# A nanobody against stage V sporulation protein G

The starting design is a nanobody (VHH) whose binding loops, the CDRs, sit along a helix and a neighbouring strand of bacterial stage V sporulation protein G. All structures and binding outcomes here are computed, not measured in the lab.

Target: MDVTDAKVYPVKDSKNKIRAYAHIVLNEALRLSGLKVIEGENGLFVGYPSEKGQDGKYHSLFNPITRESRNIIQDVVLENYERAIAAVL

Starting binder: EVQLVESGGGLVRAGGSLRLSCAASLRSSDLSPTSMGWFRQDPGKEREFVAAIYSLSGDTSYPDSVKGRFTISKDNARNAVYLQMNNLKPEDTAVYYCAVFVTNYALGVLRDYWGQGTQVTVSS

Predicted structure:
Amino acid sequence: MDVTDAKVYPVKDSKNKIRAYAHIVLNEALRLSGLKVIEGENGLFVGYPSEKGQDGKYHSLFNPITRESRNIIQDVVLENYERAIAAVL
Amino acid sequence: EVQLVESGGGLVRAGGSLRLSCAASLRSSDLSPTSMGWFRQDPGKEREFVAAIYSLSGDTSYPDSVKGRFTISKDNARNAVYLQMNNLKPEDTAVYYCAVFVTNYALGVLRDYWGQGTQVTVSS
């Protein structure tokens, strides 16, 4: 699995913990949108889109299911985030 | 978990050179430094970006004010980053801060760590 493109769109003065939105392209073939860069208590991480179901619980639309794939997506998205915010400074 | 050791600052005449160093000490195999860089700040002013090196892409980035004069490099074996500053000008006078971004793969998070700063003074 290759992340062959990533676009990160920082948000200004967010009232929540979302610092950016992102999309990625896998294997030059599949675009996944709705990724988020989130500031948690222990640092930044990538969040995946979810919807609130009729049961009142949130369900992921998609997410990585292996630690390896999660790390790959996170490394690419967060490096692009770092680059985007450094350019504004 | 992460300790930074900065060195290499000092006083130099205009046109001279200095090399700044920053070494990160990582205390767990779950920690991986990803991006490293330098920022600088004069008293009463906002912190200014100076240089970054991004481990995944291998790219480097500089603002126009230092491009062509400053070069960032890293030593992966030592988790260290270096800033070679050539043709220094009085306007380069500032406190220089090392910044290191570290992924904790056990927690799945990225955190930034900052050095205490080192003074660089460029006299006319």

Numbering is sequential along each chain and follows no antibody scheme. The target helix presents acidic D75, E79 and E82 alongside basic R83. The binder's CDR2 lies around target E79, while CDR1 reaches target E82. CDR3 spans the helix and target residues N42 to L44, and framework residues F49 and F39 cover target A86 and L89.

## 1. L56N and L110F

Binder L56, in CDR2, rests against target D75, V76 and E79. Binder L110, in CDR3, touches target L44, L78 and E82 and pairs backbones with L44. The predicted affinity conferred by L56N and L110F falls far below that of the running best, the starting design.

No reliable pose emerges. Asparagine may give up useful nonpolar surface, or phenylalanine may crowd its site.

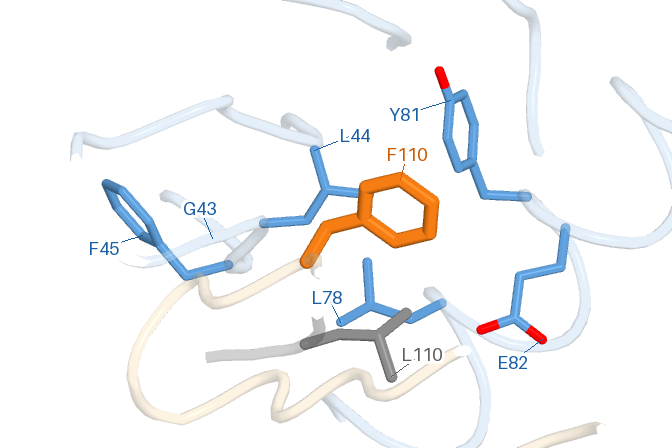
Binder L110F is overlaid on the earlier pose near target L44, L78 and E82, with the old side chain gray, the new one orange and target residues blue. The close-ups each come from a single predicted structure, whose polar contacts are dashed; only those that persist from model to model count as bonds in the text.

## 2. D30Y and G108I

Binder D30, in CDR1, has no stable contact, while G108, in CDR3, hydrogen-bonds through its backbone to target Q74. Predicted affinity for the variant goes down.

Y30 stays unengaged, and I108 keeps the bond while adding contact with target R70. At target N42, binder L107 replaces R111, so the branched side chain may shift the loop unfavorably.

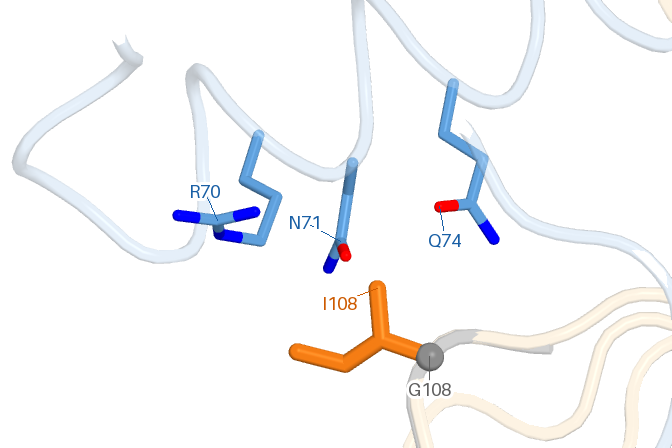
Binder G108I is shown with target R70, N71 and Q74.

## 3. Y54F and Y105A

Binder Y54, in CDR2, lies across target E79, E82 and R83. Binder Y105, in CDR3, touches target N71 and hydrogen-bonds to R67 and D75. Against the target, the variant is predicted to perform far worse than the running best.

Its placement is uncertain. Losing the ring at 105 is chemically more drastic than losing the hydroxyl at 54, but either could contribute.

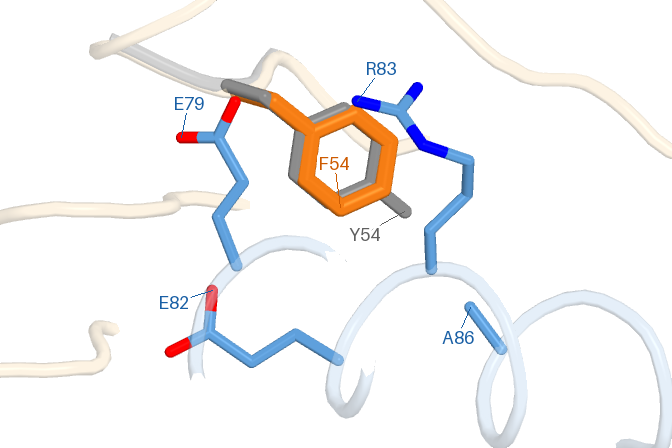
Binder Y54F is shown with target E79, E82 and R83.

## 4. S35N and S57T

Binder S35, in CDR1, hydrogen-bonds to target E82, and S57, in CDR2, to target E79 and R83. In the prediction, this variant fares far worse than the running best.

No dependable complex results. Both replacements remain polar but are larger, suggesting that at least one site has little spare room.

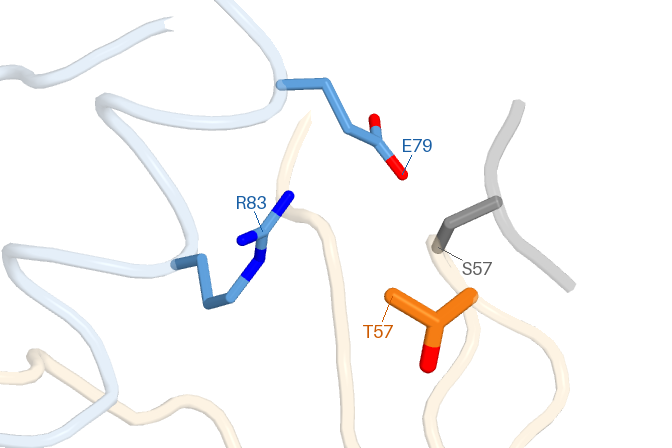
Binder S57T appears beside target E79 and R83.

## 5. Y54N, V109W and R111L

These changes replace binder Y54 on the target helix and two CDR3 residues: V109, against target N42 and G43, and R111, against N42. The computed outcome for binding is a steep decline.

The binder finds no clear position, perhaps because it loses an aromatic contact at one end and gains too much bulk at the other.

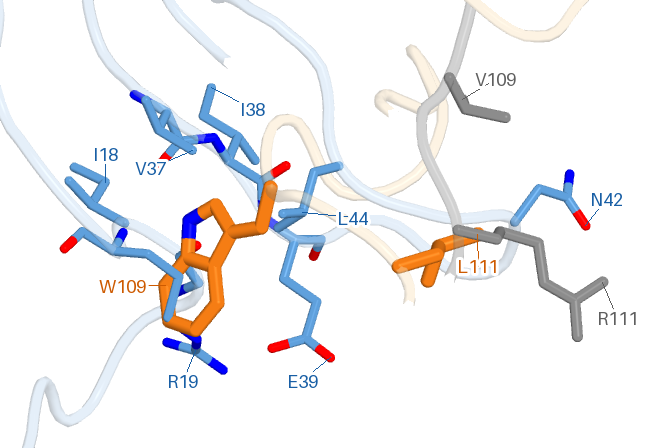
Binder V109W and R111L are overlaid on the earlier pose near target E39, N42 and L44.

## 6. D59E and Y105R

Binder D59, in CDR2, forms a salt bridge with target R83, and Y105 meets target R67, N71 and D75. Were the binder to take on D59E and Y105R, the expected result would be improved binding. This variant becomes the running best.

E59 keeps the bridge, while R105 retains target N71 and forms a salt bridge with D75. Binder L107 gains target N42, and L56 loses its packing against target E79. Better charge pairing plausibly helps, though neither change is tested alone.

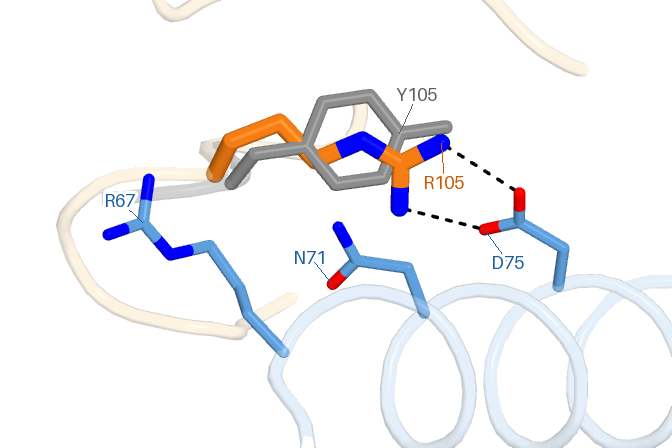
Binder Y105R is shown with target R67, N71 and D75.

## 7. F101L, R105G and L107T

In CDR3, F101 touches target E82, R105 pairs with target D75, and L107 meets target N42. The modelled affinity conferred by these changes trails that of the running best by a wide margin.

The pose is unresolved. Glycine cannot keep the salt bridge and may loosen the loop, and the other changes may weaken packing.

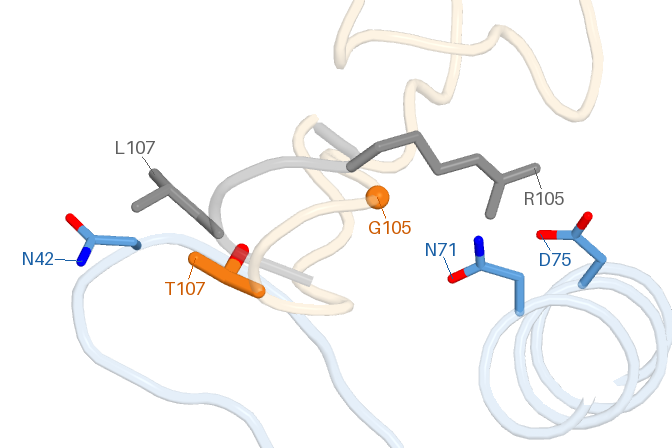
Binder R105G and L107T are overlaid on the earlier pose near target N42, N71 and D75.

## 8. T34H, Y54D and L56N

Binder T34, in CDR1, only grazes target E82, while Y54 and L56 cover the target helix from D75 to R83. Predicted affinity drops sharply.

There is no trustworthy pose to inspect, but aspartate at 54 would probably be repelled by target E79 and E82.

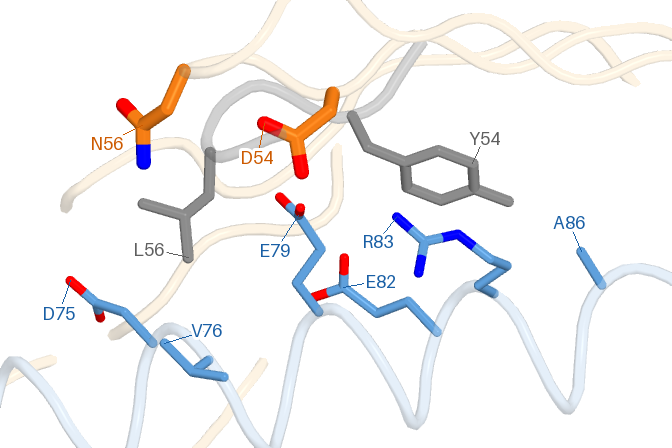
Binder Y54D and L56N are overlaid on the earlier pose near target V76, E79 and E82.

## 9. Y54F, S57G and F101W

Binder Y54 and F101 both touch target E82, and S57 bonds to target E79 and R83. The variant is predicted to perform worse than the running best.

F54 loses target E82, W101 keeps it, and G57 disengages, although binder L56 regains packing against target E79. The missing serine hydrogen bonds are a likely cost.

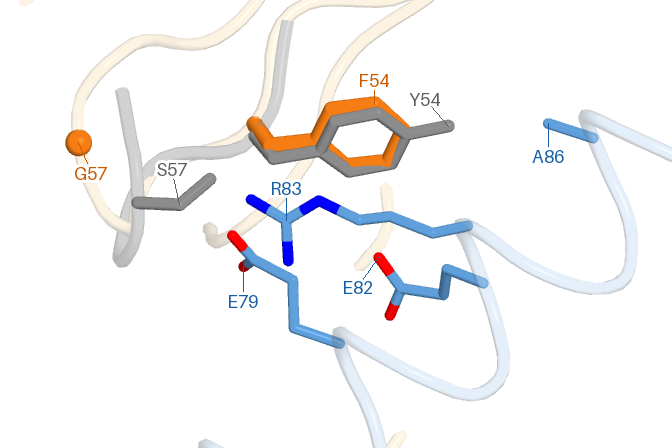
Binder Y54F and S57G appear with target E79, E82 and R83.

## 10. L56W and R105E

Binder L56 sits against target D75 and V76, and R105 bridges to that same aspartate. In the model, the variant does far worse than the running best.

It cannot be placed reliably. Glutamate probably turns attraction to target D75 into repulsion, and tryptophan may be too large.

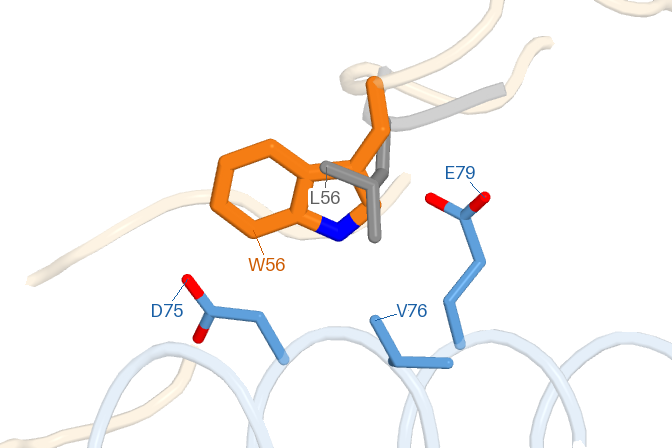
Binder L56W is overlaid on the earlier pose near target D75, V76 and E79.

## 11. Y54S, T103I and R111K

The changes affect binder Y54 on the target helix, T103 in CDR3, which brushes target D75, and R111 beside target N42. The predicted outcome for binding is a large decline.

No convincing arrangement emerges. As in variants 5 and 8, the ring at 54 is gone, which suggests that it matters without isolating its effect.

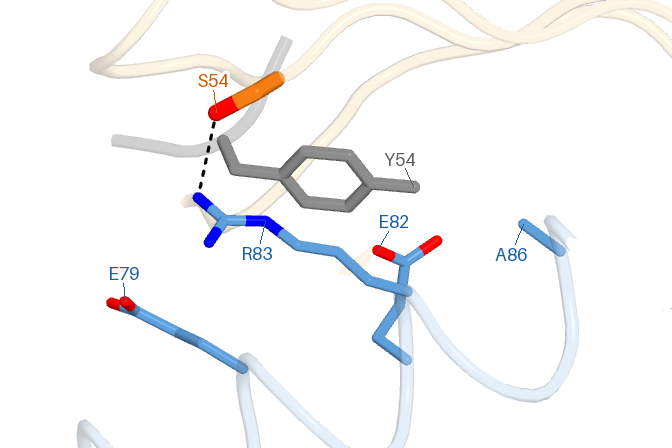
Binder Y54S is shown with target E79, E82 and R83.

## 12. P33V, T34R and E59D

Binder P33, in CDR1, has no lasting contact, T34 scarcely reaches target E82, and E59 pairs with target R83. With these changes, binding would be expected to improve. All three are carried forward.

V33 remains unengaged, D59 keeps the bridge, and R34 forms a new one with target D75. This added charge pair may outweigh binder R111 losing touch with target N42.

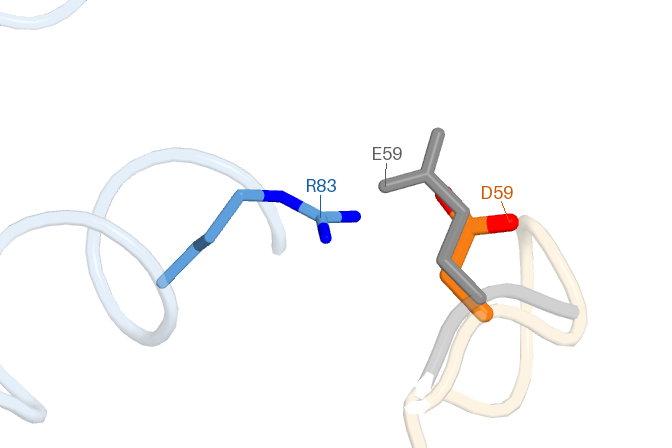
Binder E59D appears beside target R83.

## 13. S57F and G108P

Binder S57 hydrogen-bonds to target E79 and R83, and the G108 backbone to target Q74. The predicted affinity conferred by this pair lags far behind that of the running best.

Those bonds all disappear, P108 leans on target R70 instead, and binder Y54 loses target E82. The chemistry offers a likely reason: phenylalanine has no hydroxyl, and proline restricts the backbone and lacks its amide hydrogen.

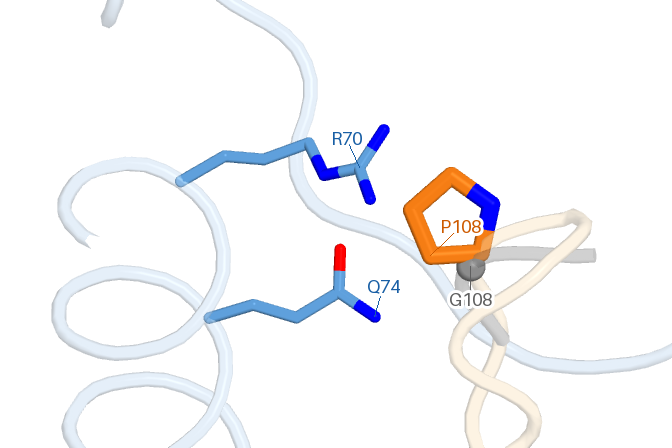
Binder G108P is shown with target R70 and Q74.

## 14. F101R, R105Y and D112E

Binder F101 touches target E82, R105 pairs with target D75, and D112, also in CDR3, has no regular partner. Predicted affinity goes up, making this the running best.

R101 adds a salt bridge to target E82, Y105 hydrogen-bonds to target D75 and R70, and E112 stays unengaged. Binder D59, L110 and R111 gain packing, while L56, S57 and L107 each give up a contact. Plausibly, with R34 already pairing with target D75, an arginine is more useful facing E82.

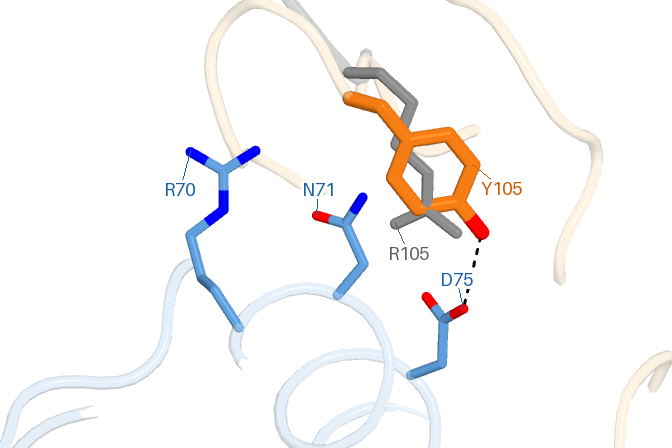
Binder R105Y appears with target R70, N71 and D75.

## 15. R101K and T103Y

Binder R101 bridges to target E82, and T103 lies just within reach of target D75. The variant is computed to perform far worse than the running best.

K101 keeps the bridge, and Y103 hydrogen-bonds to target N71 and Q74. However, binder Y105 loses packing against target D75, and L110 against target L44. The new ring may displace CDR3, though the contacts do not fully explain so large a loss.

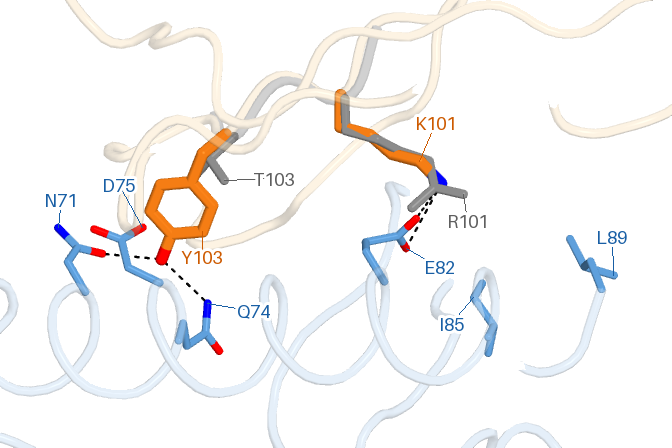
Binder T103Y and R101K are shown with target N71, Q74, D75 and E82.

## 16. D59E and T103S

Binder D59 lies against target R83 in a salt bridge, and T103 skims target D75. In the prediction, the variant outperforms the running best and replaces it.

E59 preserves its contacts and S103 hydrogen-bonds to target D75, while binder L110 loses target E82. Removing threonine's methyl group may let the hydroxyl turn toward the aspartate, though the longer acid at 59 could also contribute.

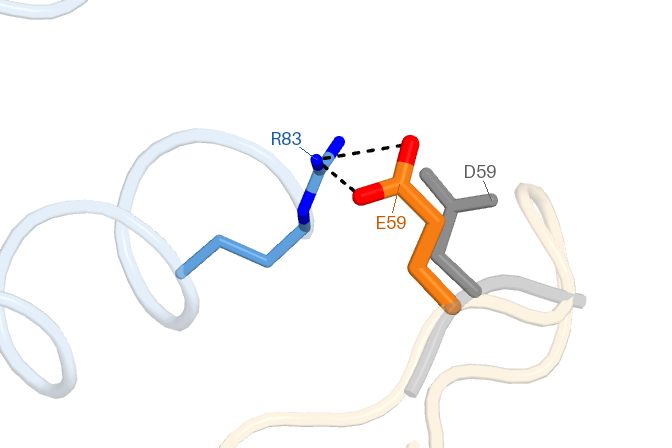
Binder D59E appears beside target R83.

## 17. S57N and S103E

Two binder serines change: S57, which hydrogen-bonds to target E79, and S103, which bonds to target D75. The modelled outcome for binding is a severe decline.

The binding geometry is uncertain. Glutamate probably repels target D75, and asparagine may not fit where serine does.

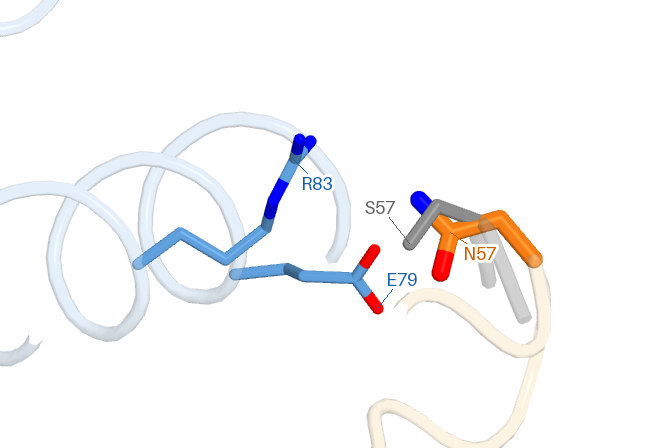
Binder S57N is overlaid on the earlier pose near target E79 and R83.

## The final design and what the target wants

Variant 16 is the overall best, carrying P33V, T34R, D59E, F101R, T103S and D112E relative to the start. Its interface is modelled with confidence, and its predicted binding is far better than the starting design's.

Final binder: EVQLVESGGGLVRAGGSLRLSCAASLRSSDLSVRSMGWFRQDPGKEREFVAAIYSLSGETSYPDSVKGRFTISKDNARNAVYLQMNNLKPEDTAVYYCAVRVSNYALGVLREYWGQGTQVTVSS

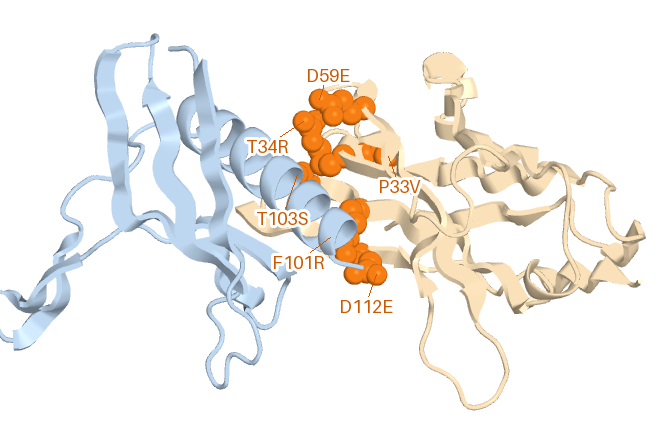
The final complex shows the target in pale blue and the binder in pale orange, with side chains that differ from the start as orange spheres.

The predictions favor a binder that complements the helix's charges: arginine at 34 facing target D75, arginine at 101 facing target E82, and either acidic residue at 59 facing target R83. They favor small hydrogen-bonding serines at 35, 57 and 103, and tyrosine or arginine at 105, depending on the surrounding design.

Around these polar contacts, the favored designs keep an aromatic Y54 across the helix, L56 against target V76, a flexible G108 by target Q74, and L110 against target L44 and L78. Binder V109 and R111 cover target N42 in the final complex.

The predictions disfavor acids at binder positions 54, 103 and 105, loss of the ring at 54, very small residues at 105, and added bulk at 57, 103 or 108. Because every variant combines changes, these preferences for individual positions remain inferences.